Researcher: The target is mouse growth/differentiation factor 2.

Target sequence: STGASSHCQKTSLRVNFEDIGWDSWIIAPKEYDAYECKGGCFFPLADDVTPTKHAIVQTLVHLKFPTKVGKACCVPTKLSPISILYKDDMGVPTLKYHYEGMSVAECGCR

Starting nanobody, numbered sequentially rather than by an antibody scheme: EVQLVESGGGLVQPGRSLTLSCAASGFISDFSPMGWYRQAPGKQRELVAAIGFMSTRYADSVKGRFTISRDNAKNSIYLQMNSLRPEDTALYYCAKSLRYGPPRRSASDYDYWGQGTQVTVSS

The two are predicted to dock like this:
Amino acid sequence: STGASSHCQKTSLRVNFEDIGWDSWIIAPKEYDAYECKGGCFFPLADDVTPTKHAIVQTLVHLKFPTKVGKACCVPTKLSPISILYKDDMGVPTLKYHYEGMSVAECGCR
Amino acid sequence: EVQLVESGGGLVQPGRSLTLSCAASGFISDFSPMGWYRQAPGKQRELVAAIGFMSTRYADSVKGRFTISRDNAKNSIYLQMNSLRPEDTALYYCAKSLRYGPPRRSASDYDYWGQGTQVTVSS
């Protein structure tokens, strides 16, 4: 199809701590899979984007009035942790196990 | 707009302790660098302690005596000041940076400042 747009989905995003200037405190990992939610929330909204009732209604209004009302947003709906080895105040390597909220587990339309 | 309100200052004898609090009106998170600065009359504002992502930073003159901490649920940071000395006498300011990440050393990296709370240490 010539007009196909990607639907809302989790896509690859590697984050390198040096690129964002955090490498002086973070020993490991040097980079990690953060992922991102990309794509559109197009009618019909599939179950795998777990739309809210509001997102469904907004999508239907958008079909009727596409210049007045935008589509639902493709956003993270579940997050997952990573473990980080970092330097404490004394320069001692310290492990933070299960630092929450750093990686996307699931995307959805909201 | 973020408002920062410091409290906990006062007059204390040398060797005593004080805890300063700074309440923020907006969102703070583990990534939001915040810090305590102080300014004595006729002197430049200097960093006392800063907190950011996974780490803290202290001025050499306060290491081992002062501890910065953060409570995100209360949108607040604290400065525990132990073994106070007359040289710690100053107006203490809370600051917050919009530049996410590790603690910031330069005052120019901080975007929001409180009005300050006076700490006076004298015999």
């Amino acid at each position: 199809s010539t007009g196909a747009s990607s639907h809302c989905q989790k896509t690859s995003l590697r984050v390198n701590f040096e690129d964002i200037g955090w490498d002086s405190w973070i020993i490991a990992p040097k980079e990690y899979d953060a992922y991102e939610c990309k794509g559109g929330c197009f009618f019909p909204l599939a179950d795998d984007v777990t739309p809210t009732k509001h997102a469904i209604v907004q999508t239907l209004v958008h079909l009727k009035f596409p210049t007045k009302v935008g589509k639902a947003c493709c956003v993270p709906t579940k997050l997952s942790p990573i473990s980080i080895l970092y330097k404490d105040d004394m320069g001692v390597p310290t492990l933070k196990y299960h630092y929450e909220g750093m990686s996307v587990a699931e995307c959805g339309c909201r | 707009e973020v408002q920062l309100v410091e409290s906990g200052g006062g007059l204390v004898q040398p060797g005593r302790s004080l805890t300063l609090s700074c309440a923020a009106s907006g969102f703070i998170s583990d990534f939001s660098p915040m810090g305590w600065y102080r300014q004595a009359p006729g002197k430049q504002r200097e960093l006392v302690a800063a907190i950011g992502f996974m780490s803290t930073r202290y001025a050499d003159s306060v290491k081992g005596r002062f501890t910065i901490s953060r409570d995100n649920a209360k949108n607040s940071i604290y400065l525990q000041m132990n073994s106070l000395r007359p040289e710690d006498t100053a107006l203490y300011y809370c600051a917050k940076s919009l530049r996410y990440g590790p603690p910031r050393r330069s005052a120019s990296d901080y975007d929001y400042w409180g009005q300050g709370t006076q700490v006076t240490v004298s015999s």

Modeller: Every structure and binding outcome here comes from computation, not experiment.

Researcher: The first trial changes the binder's phenylalanine 53 to tyrosine, in CDR2, where the ring rests against target Trp22, Ile26 and Tyr99. How does binding compare with the starting design?

Modeller: It is predicted to bind worse, so the start remains the working design. No reliable pose emerges. The added hydroxyl may be hard to accommodate among those largely nonpolar side chains.

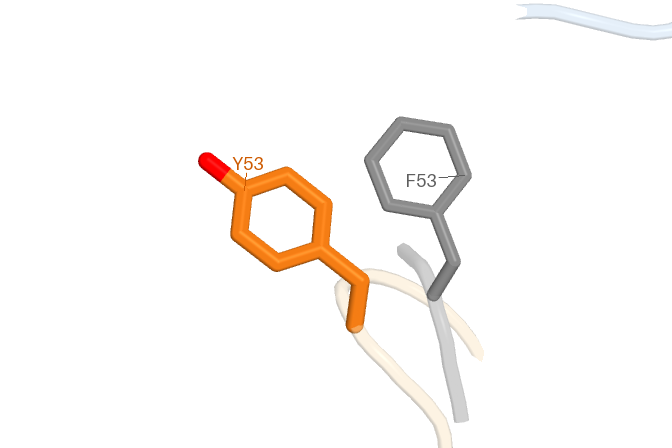
Phenylalanine 53 to tyrosine, with the old binder laid onto the new pose, the old side chain gray and the new orange; target residues, blue in close-ups, are too distant to draw here. Only one of the repeated predictions is pictured each time, with dashes for its possible hydrogen bonds; the text goes by what most predictions agree on, which may be fewer bonds.

Researcher: Classify phenylalanine 53 to isoleucine, which removes the ring from that same patch, as affinity-enhancing, affinity-reducing or neutral.

Modeller: Affinity-reducing, by prediction, and the binder cannot be placed with confidence. Isoleucine is hydrophobic but smaller and branched near the backbone, so it probably cannot replace a flat aromatic face.

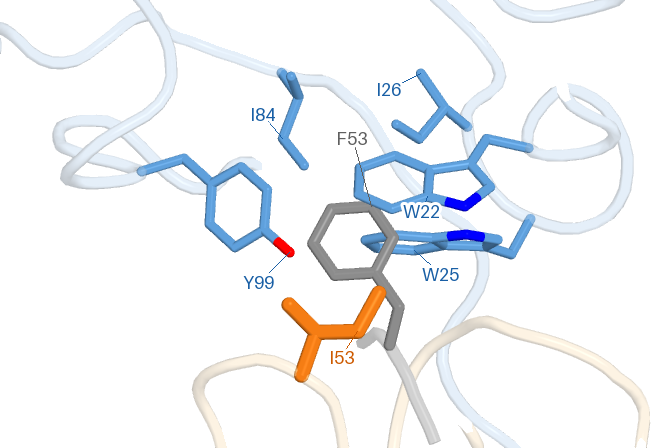
Phenylalanine 53 to isoleucine, with target Trp22, Trp25, Ile26, Ile84 and Tyr99.

Researcher: In CDR1, binder Phe31 touches target Trp22 and Met102. Would phenylalanine 31 to methionine be worth keeping?

Modeller: Not especially; predicted binding barely changes. The pose shifts, and Met31 meets target Trp22, Trp25 and Tyr99. Binder Phe53 trades target Trp22 for Ile84 and Tyr86, binder Met54 leaves target Tyr99, and binder Arg57 hydrogen-bonds to the backbone of target Asp89. The gains and losses seem to cancel.

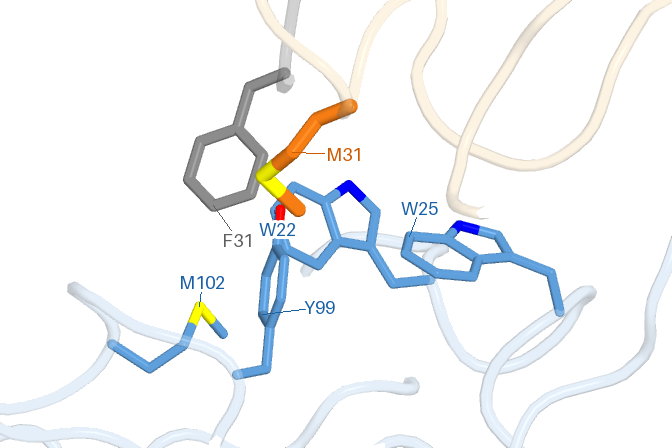
Phenylalanine 31 to methionine, with target Trp22, Trp25, Tyr99 and Met102.

Researcher: Is binding better after phenylalanine 53 to arginine, replacing the ring beside target Trp22, Ile26 and Tyr99?

Modeller: No, it is predicted to be worse, with no dependable pose. Burying a positive charge in that hydrophobic patch would likely cost favorable interactions with water and return little.

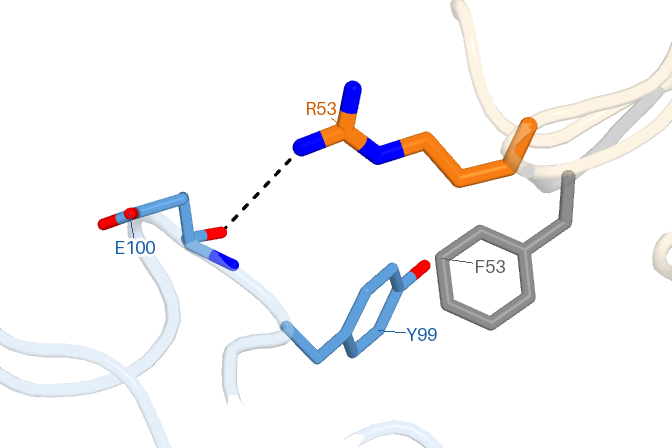
Phenylalanine 53 to arginine, with the old binder laid onto the new pose and target Tyr99 and Glu100 drawn.

Researcher: Binder Met54, in CDR2, lies against target Tyr86, Lys96 and Tyr99. How does binding shift, if at all, with methionine 54 to leucine?

Modeller: Predicted binding shifts sharply upward, and this becomes the working design. Leu54 sits against target Ile84 and Tyr86, and binder Phe53 also reaches Ile84. Leucine is more compact and less flexible than methionine, which may help both binder residues settle onto the target's hydrophobic strand surface.

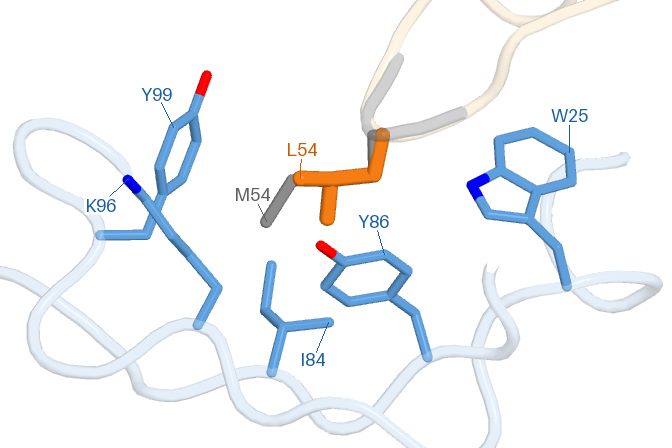
Methionine 54 to leucine, with target Trp25, Ile84, Tyr86, Lys96 and Tyr99.

Researcher: Binder Phe31 now touches target Trp22, Tyr99 and Met102. Following phenylalanine 31 to methionine, how does the binder compare with the working design?

Modeller: It is predicted to bind comparably, so Phe31 stays. Met31 keeps the same partners, suggesting that a flexible hydrophobic chain can stand in for this ring. The backbone of binder Leu54 gains a hydrogen bond to target Trp25, while binder Phe53 loses target Ile84. Binder Thr56 exchanges its backbone hydrogen bond to target Asp89 for packing.

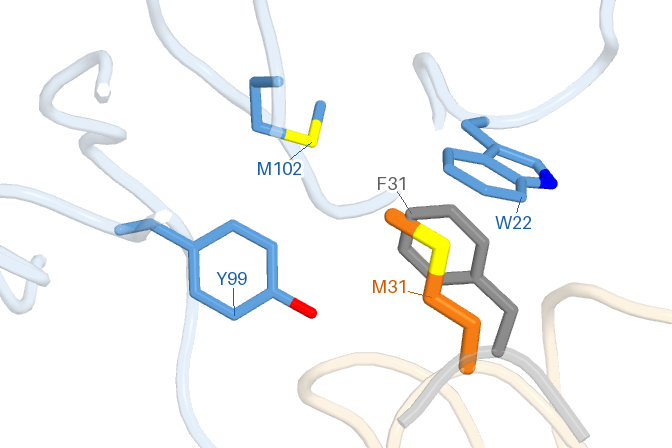
Phenylalanine 31 to methionine, with target Trp22, Tyr99 and Met102.

Researcher: In the working design, Phe53 nestles among target Trp22, Trp25, Ile26, Ile84 and Tyr99, and its backbone hydrogen-bonds to Trp25. How would you classify phenylalanine 53 to leucine?

Modeller: Strongly affinity-reducing in the prediction, with no trustworthy placement. Leucine preserves the oily character, but probably lacks the breadth to bridge those target side chains.

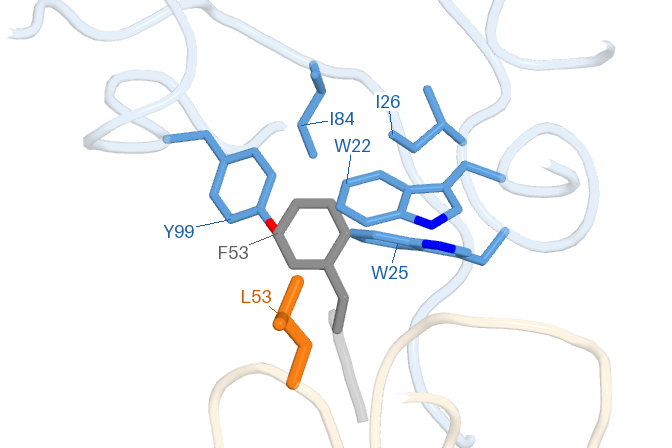
Phenylalanine 53 to leucine, with target Trp22, Trp25, Ile26, Ile84 and Tyr99.

Researcher: In CDR3, binder Gly101 only grazes target Trp22. Would glycine 101 to serine be worth adopting?

Modeller: No, predicted binding declines steeply, and the pose is uncertain. Even a small side chain may crowd this spot, or the loop may need backbone angles that only glycine adopts easily.

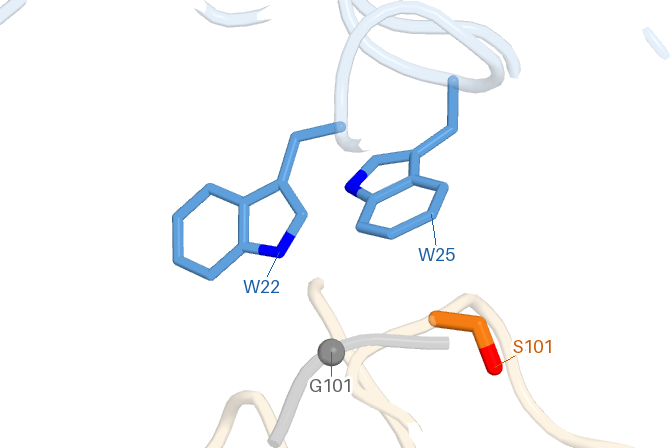
Glycine 101 to serine, with target Trp22 and Trp25.

Researcher: Binder Asp30, in CDR1, hydrogen-bonds to target Tyr99 and leans against it. Is binding better after aspartate 30 to tyrosine, or not?

Modeller: It is predicted to be far worse, and no convincing complex forms. A bulky ring replaces a small carboxylate, plausibly disrupting the hydrogen bond.

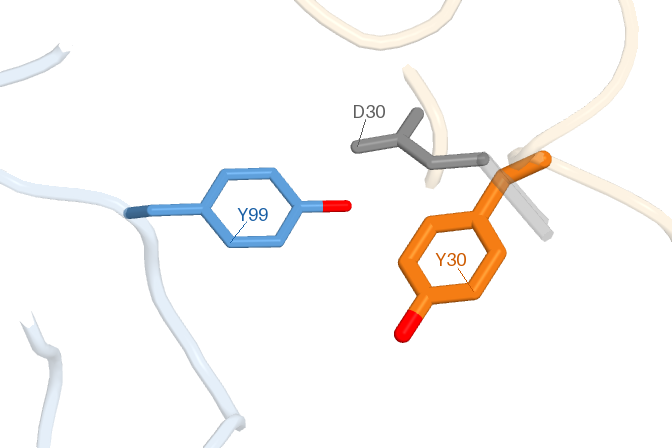
Aspartate 30 to tyrosine, with target Tyr99.

Researcher: How does binding shift with glycine 101 to tryptophan, where the binder brushes target Trp22?

Modeller: Far downward in the prediction, leaving no reliable contacts to inspect. An indole could in principle stack with a target tryptophan, but the loop probably lacks the room or geometry.

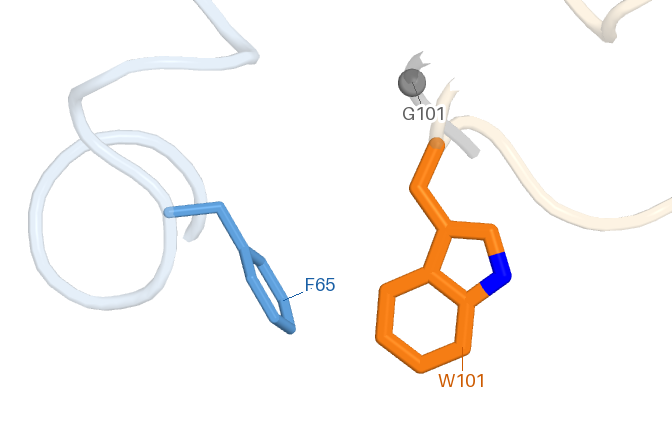
Glycine 101 to tryptophan, with the old binder laid onto the new pose and target Phe65 drawn.

Researcher: Following glycine 101 to tyrosine, at that same light contact, how does the binder compare with the working design?

Modeller: It is expected to bind far worse, and its position is unresolved. Since small serine also fares badly, losing glycine may matter more than what replaces it.

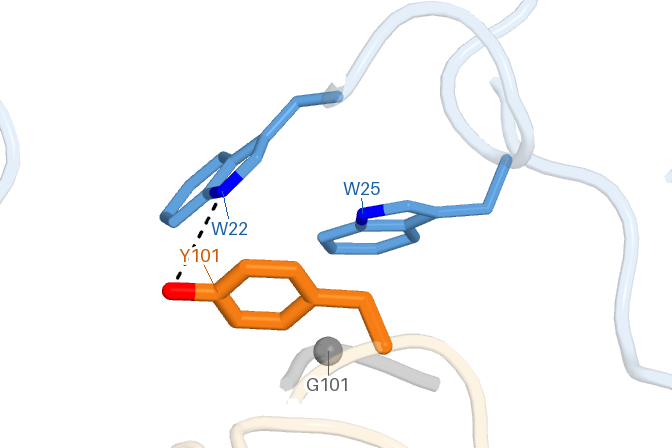
Glycine 101 to tyrosine, with the old binder laid onto the new pose and target Trp22 and Trp25 drawn.

Researcher: Binder Leu98, in CDR3, has no lasting contact with the target. Classify leucine 98 to asparagine.

Modeller: Affinity-enhancing, as computed, so Asn98 joins Leu54 in the working design. It makes no consistent target contact either, and binder Thr56 loses its backbone hydrogen bond to target Asp89. The contacts don't explain the gain, though an indirect effect on loop shape is possible.

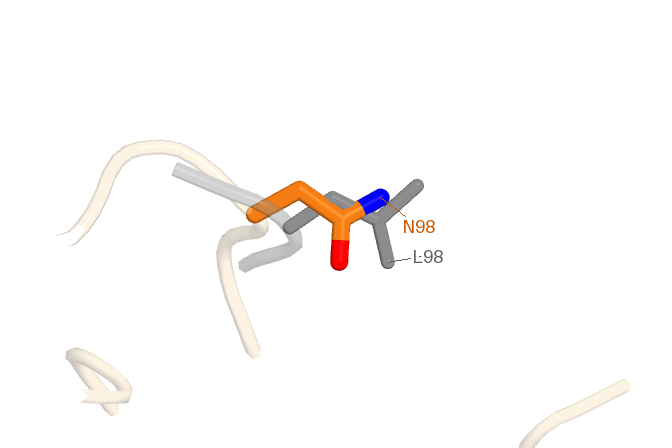
Leucine 98 to asparagine, with no target residue near enough to draw.

Researcher: Binder Arg104, also in CDR3, likewise has no regular partner on the target. Would arginine 104 to lysine be worth keeping?

Modeller: Not especially; modelled binding hardly moves, so Arg104 stays. Lys104 finds no steady partner, while binder Thr56 gains packing against target Asp89 and binder Phe31 loses target Tyr99. Keeping the positive charge at an unengaged position probably disturbs little.

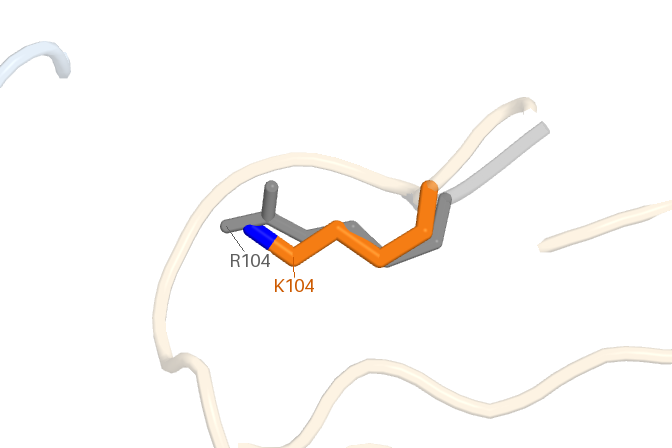
Arginine 104 to lysine, with no target residue near enough to draw.

Researcher: With Asn98 in place, binder Phe31 still meets target Trp22, Tyr99 and Met102. Is binding better after phenylalanine 31 to methionine in this setting?

Modeller: Not better; it is predicted to be about the same, and Phe31 remains. Methionine covers the same residues, apparently an adequate substitute. Binder Leu54 adds a backbone hydrogen bond to target Trp25, and binder Thr56 rests against target Asp89, without evident benefit.

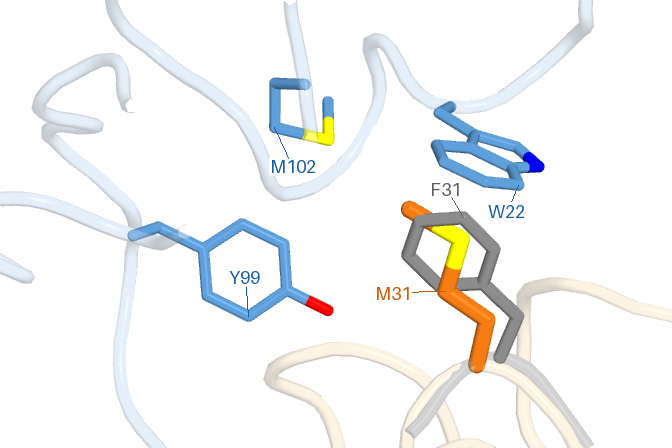
Phenylalanine 31 to methionine, with target Trp22, Tyr99 and Met102.

Researcher: How does binding shift, if at all, with aspartate 30 to methionine, at the binder's hydrogen bond to target Tyr99?

Modeller: Predicted binding drops a long way, with no settled pose. Methionine offers packing but is a poor hydrogen-bond acceptor, which suggests that the polar interaction matters here.

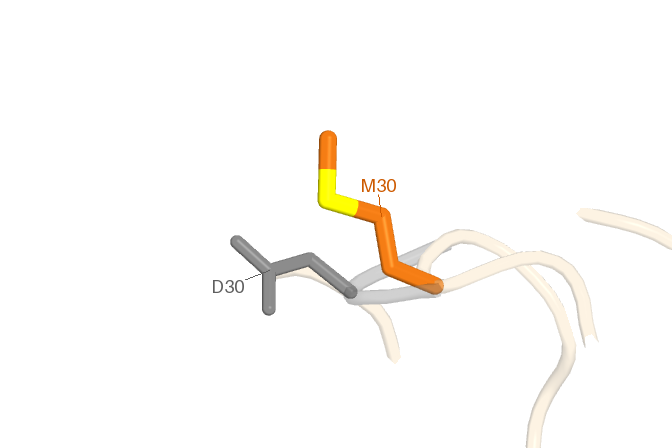
Aspartate 30 to methionine, with the old binder laid onto the new pose and no target residue near enough to draw.

Researcher: Binder Gly101 now skims target Trp22 and Trp25. Following glycine 101 to leucine, how does binding compare?

Modeller: It is predicted to be far weaker than the working design's, with no clear bound arrangement. An aliphatic chain fares like the polar and aromatic ones, consistent with a tight space or a glycine-dependent turn.

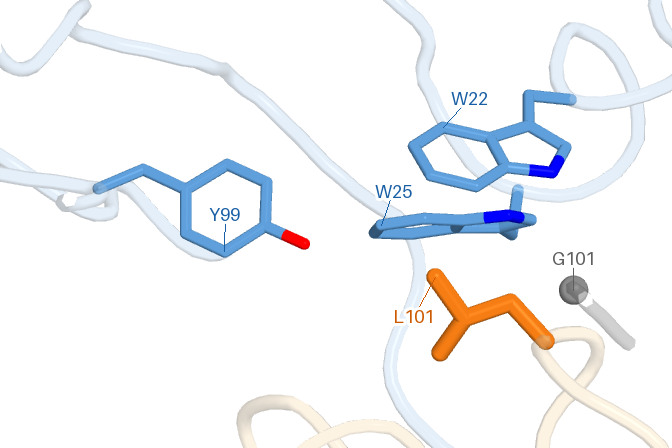
Glycine 101 to leucine, with target Trp22, Trp25 and Tyr99.

Researcher: Classify phenylalanine 31 to tryptophan, which enlarges the binder's ring against target Trp22, Tyr99 and Met102.

Modeller: Strongly affinity-reducing, by prediction, and no pose is dependable. This site accepts phenylalanine and methionine, so the larger, rigid indole may simply not fit.

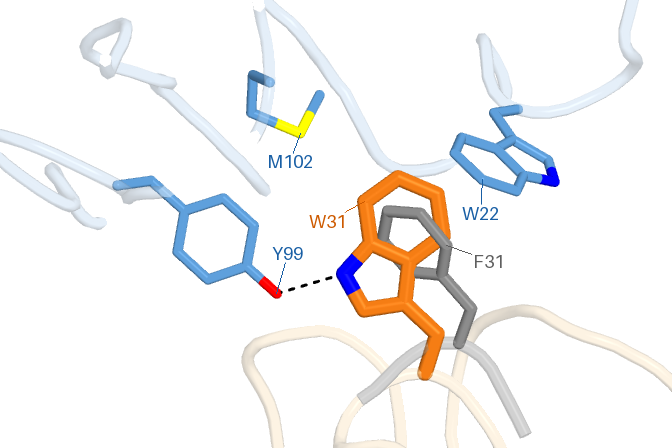
Phenylalanine 31 to tryptophan, with target Trp22, Tyr99 and Met102.

Researcher: Binder Asp30 still touches and hydrogen-bonds to target Tyr99. Would aspartate 30 to glutamate be worth keeping?

Modeller: Yes, predicted binding improves slightly, and Glu30 enters the working design. It keeps both the hydrogen bond and the packing with target Tyr99. The extra methylene may let the carboxylate sit more comfortably, though the unchanged contacts don't establish that.

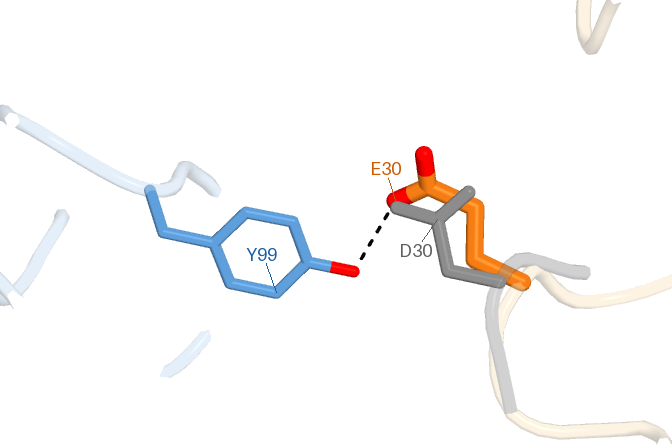
Aspartate 30 to glutamate, with target Tyr99.

Researcher: Binder Phe53 still contacts target Trp22, Trp25, Ile26, Ile84 and Tyr99, with its backbone bonded to Trp25. Is binding better after phenylalanine 53 to valine?

Modeller: No, it is predicted to be worse, so Phe53 stays. Val53 retains only packing against target Trp25. Binder Leu54 picks up target Trp25 and Tyr99, and the backbone of binder Tyr100 hydrogen-bonds to target Trp22. However, binder Glu30 loses its packing with target Tyr99, and binder Phe31 loses target Met102. Valine seems too small for its neighbors to make up the difference.

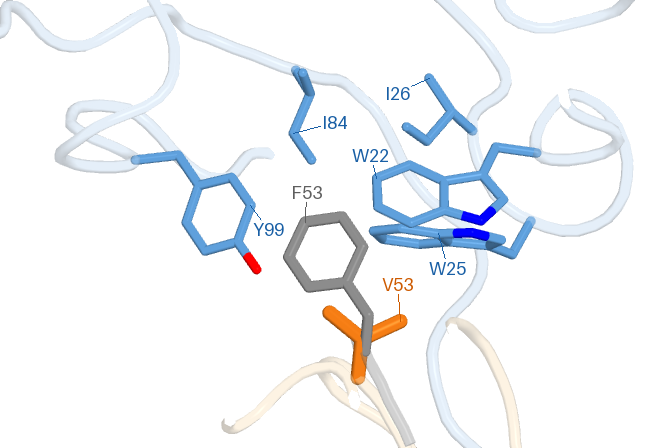
Phenylalanine 53 to valine, with target Trp22, Trp25, Ile26, Ile84 and Tyr99.

Researcher: Which design is best overall?

Modeller: The one combining methionine 54 to leucine, leucine 98 to asparagine and aspartate 30 to glutamate. It is predicted to bind far better than the start, with moderate confidence in the modelled interface.

Its sequence: EVQLVESGGGLVQPGRSLTLSCAASGFISEFSPMGWYRQAPGKQRELVAAIGFLSTRYADSVKGRFTISRDNAKNSIYLQMNSLRPEDTALYYCAKSNRYGPPRRSASDYDYWGQGTQVTVSS

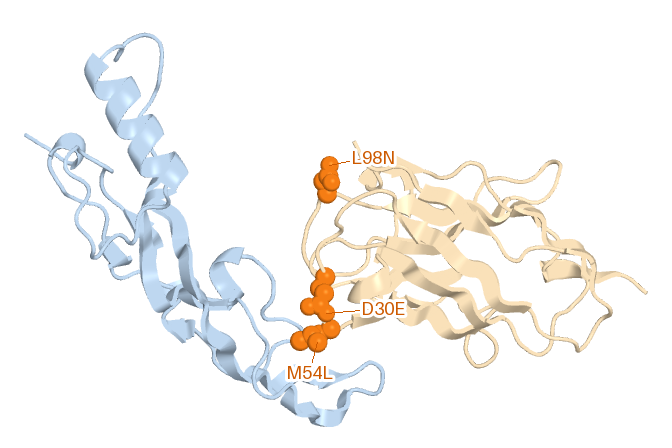
The whole final complex, with the target pale blue, the binder pale orange and the side chains that differ from the start as orange spheres.

Researcher: What does this target want from a binder?

Modeller: The predictions favor closely fitted hydrophobic side chains over the target's loop residues Trp22, Trp25, Ile26 and Tyr99 and strand residues Ile84, Tyr86 and Met102. Binder Phe53 is central, with leucine preferred to methionine beside it at 54. Position 31 takes phenylalanine or methionine, and binder Pro102 rests on target Trp25.

Among polar contacts, they favor a carboxylate at binder position 30 facing target Tyr99, with glutamate slightly ahead. Binder Thr56 hydrogen-bonds to target Asp89 in the final model, although no edit tests it. In CDR3, asparagine is preferred to leucine at 98 for unclear reasons, and arginine and lysine serve about equally at 104.

They argue against tyrosine, arginine or smaller aliphatic residues at binder position 53, tryptophan at 31, and giving up the acid at 30. They also favor leaving binder Gly101 alone: it scarcely meets the target, yet every replacement tried sharply lowers predicted binding.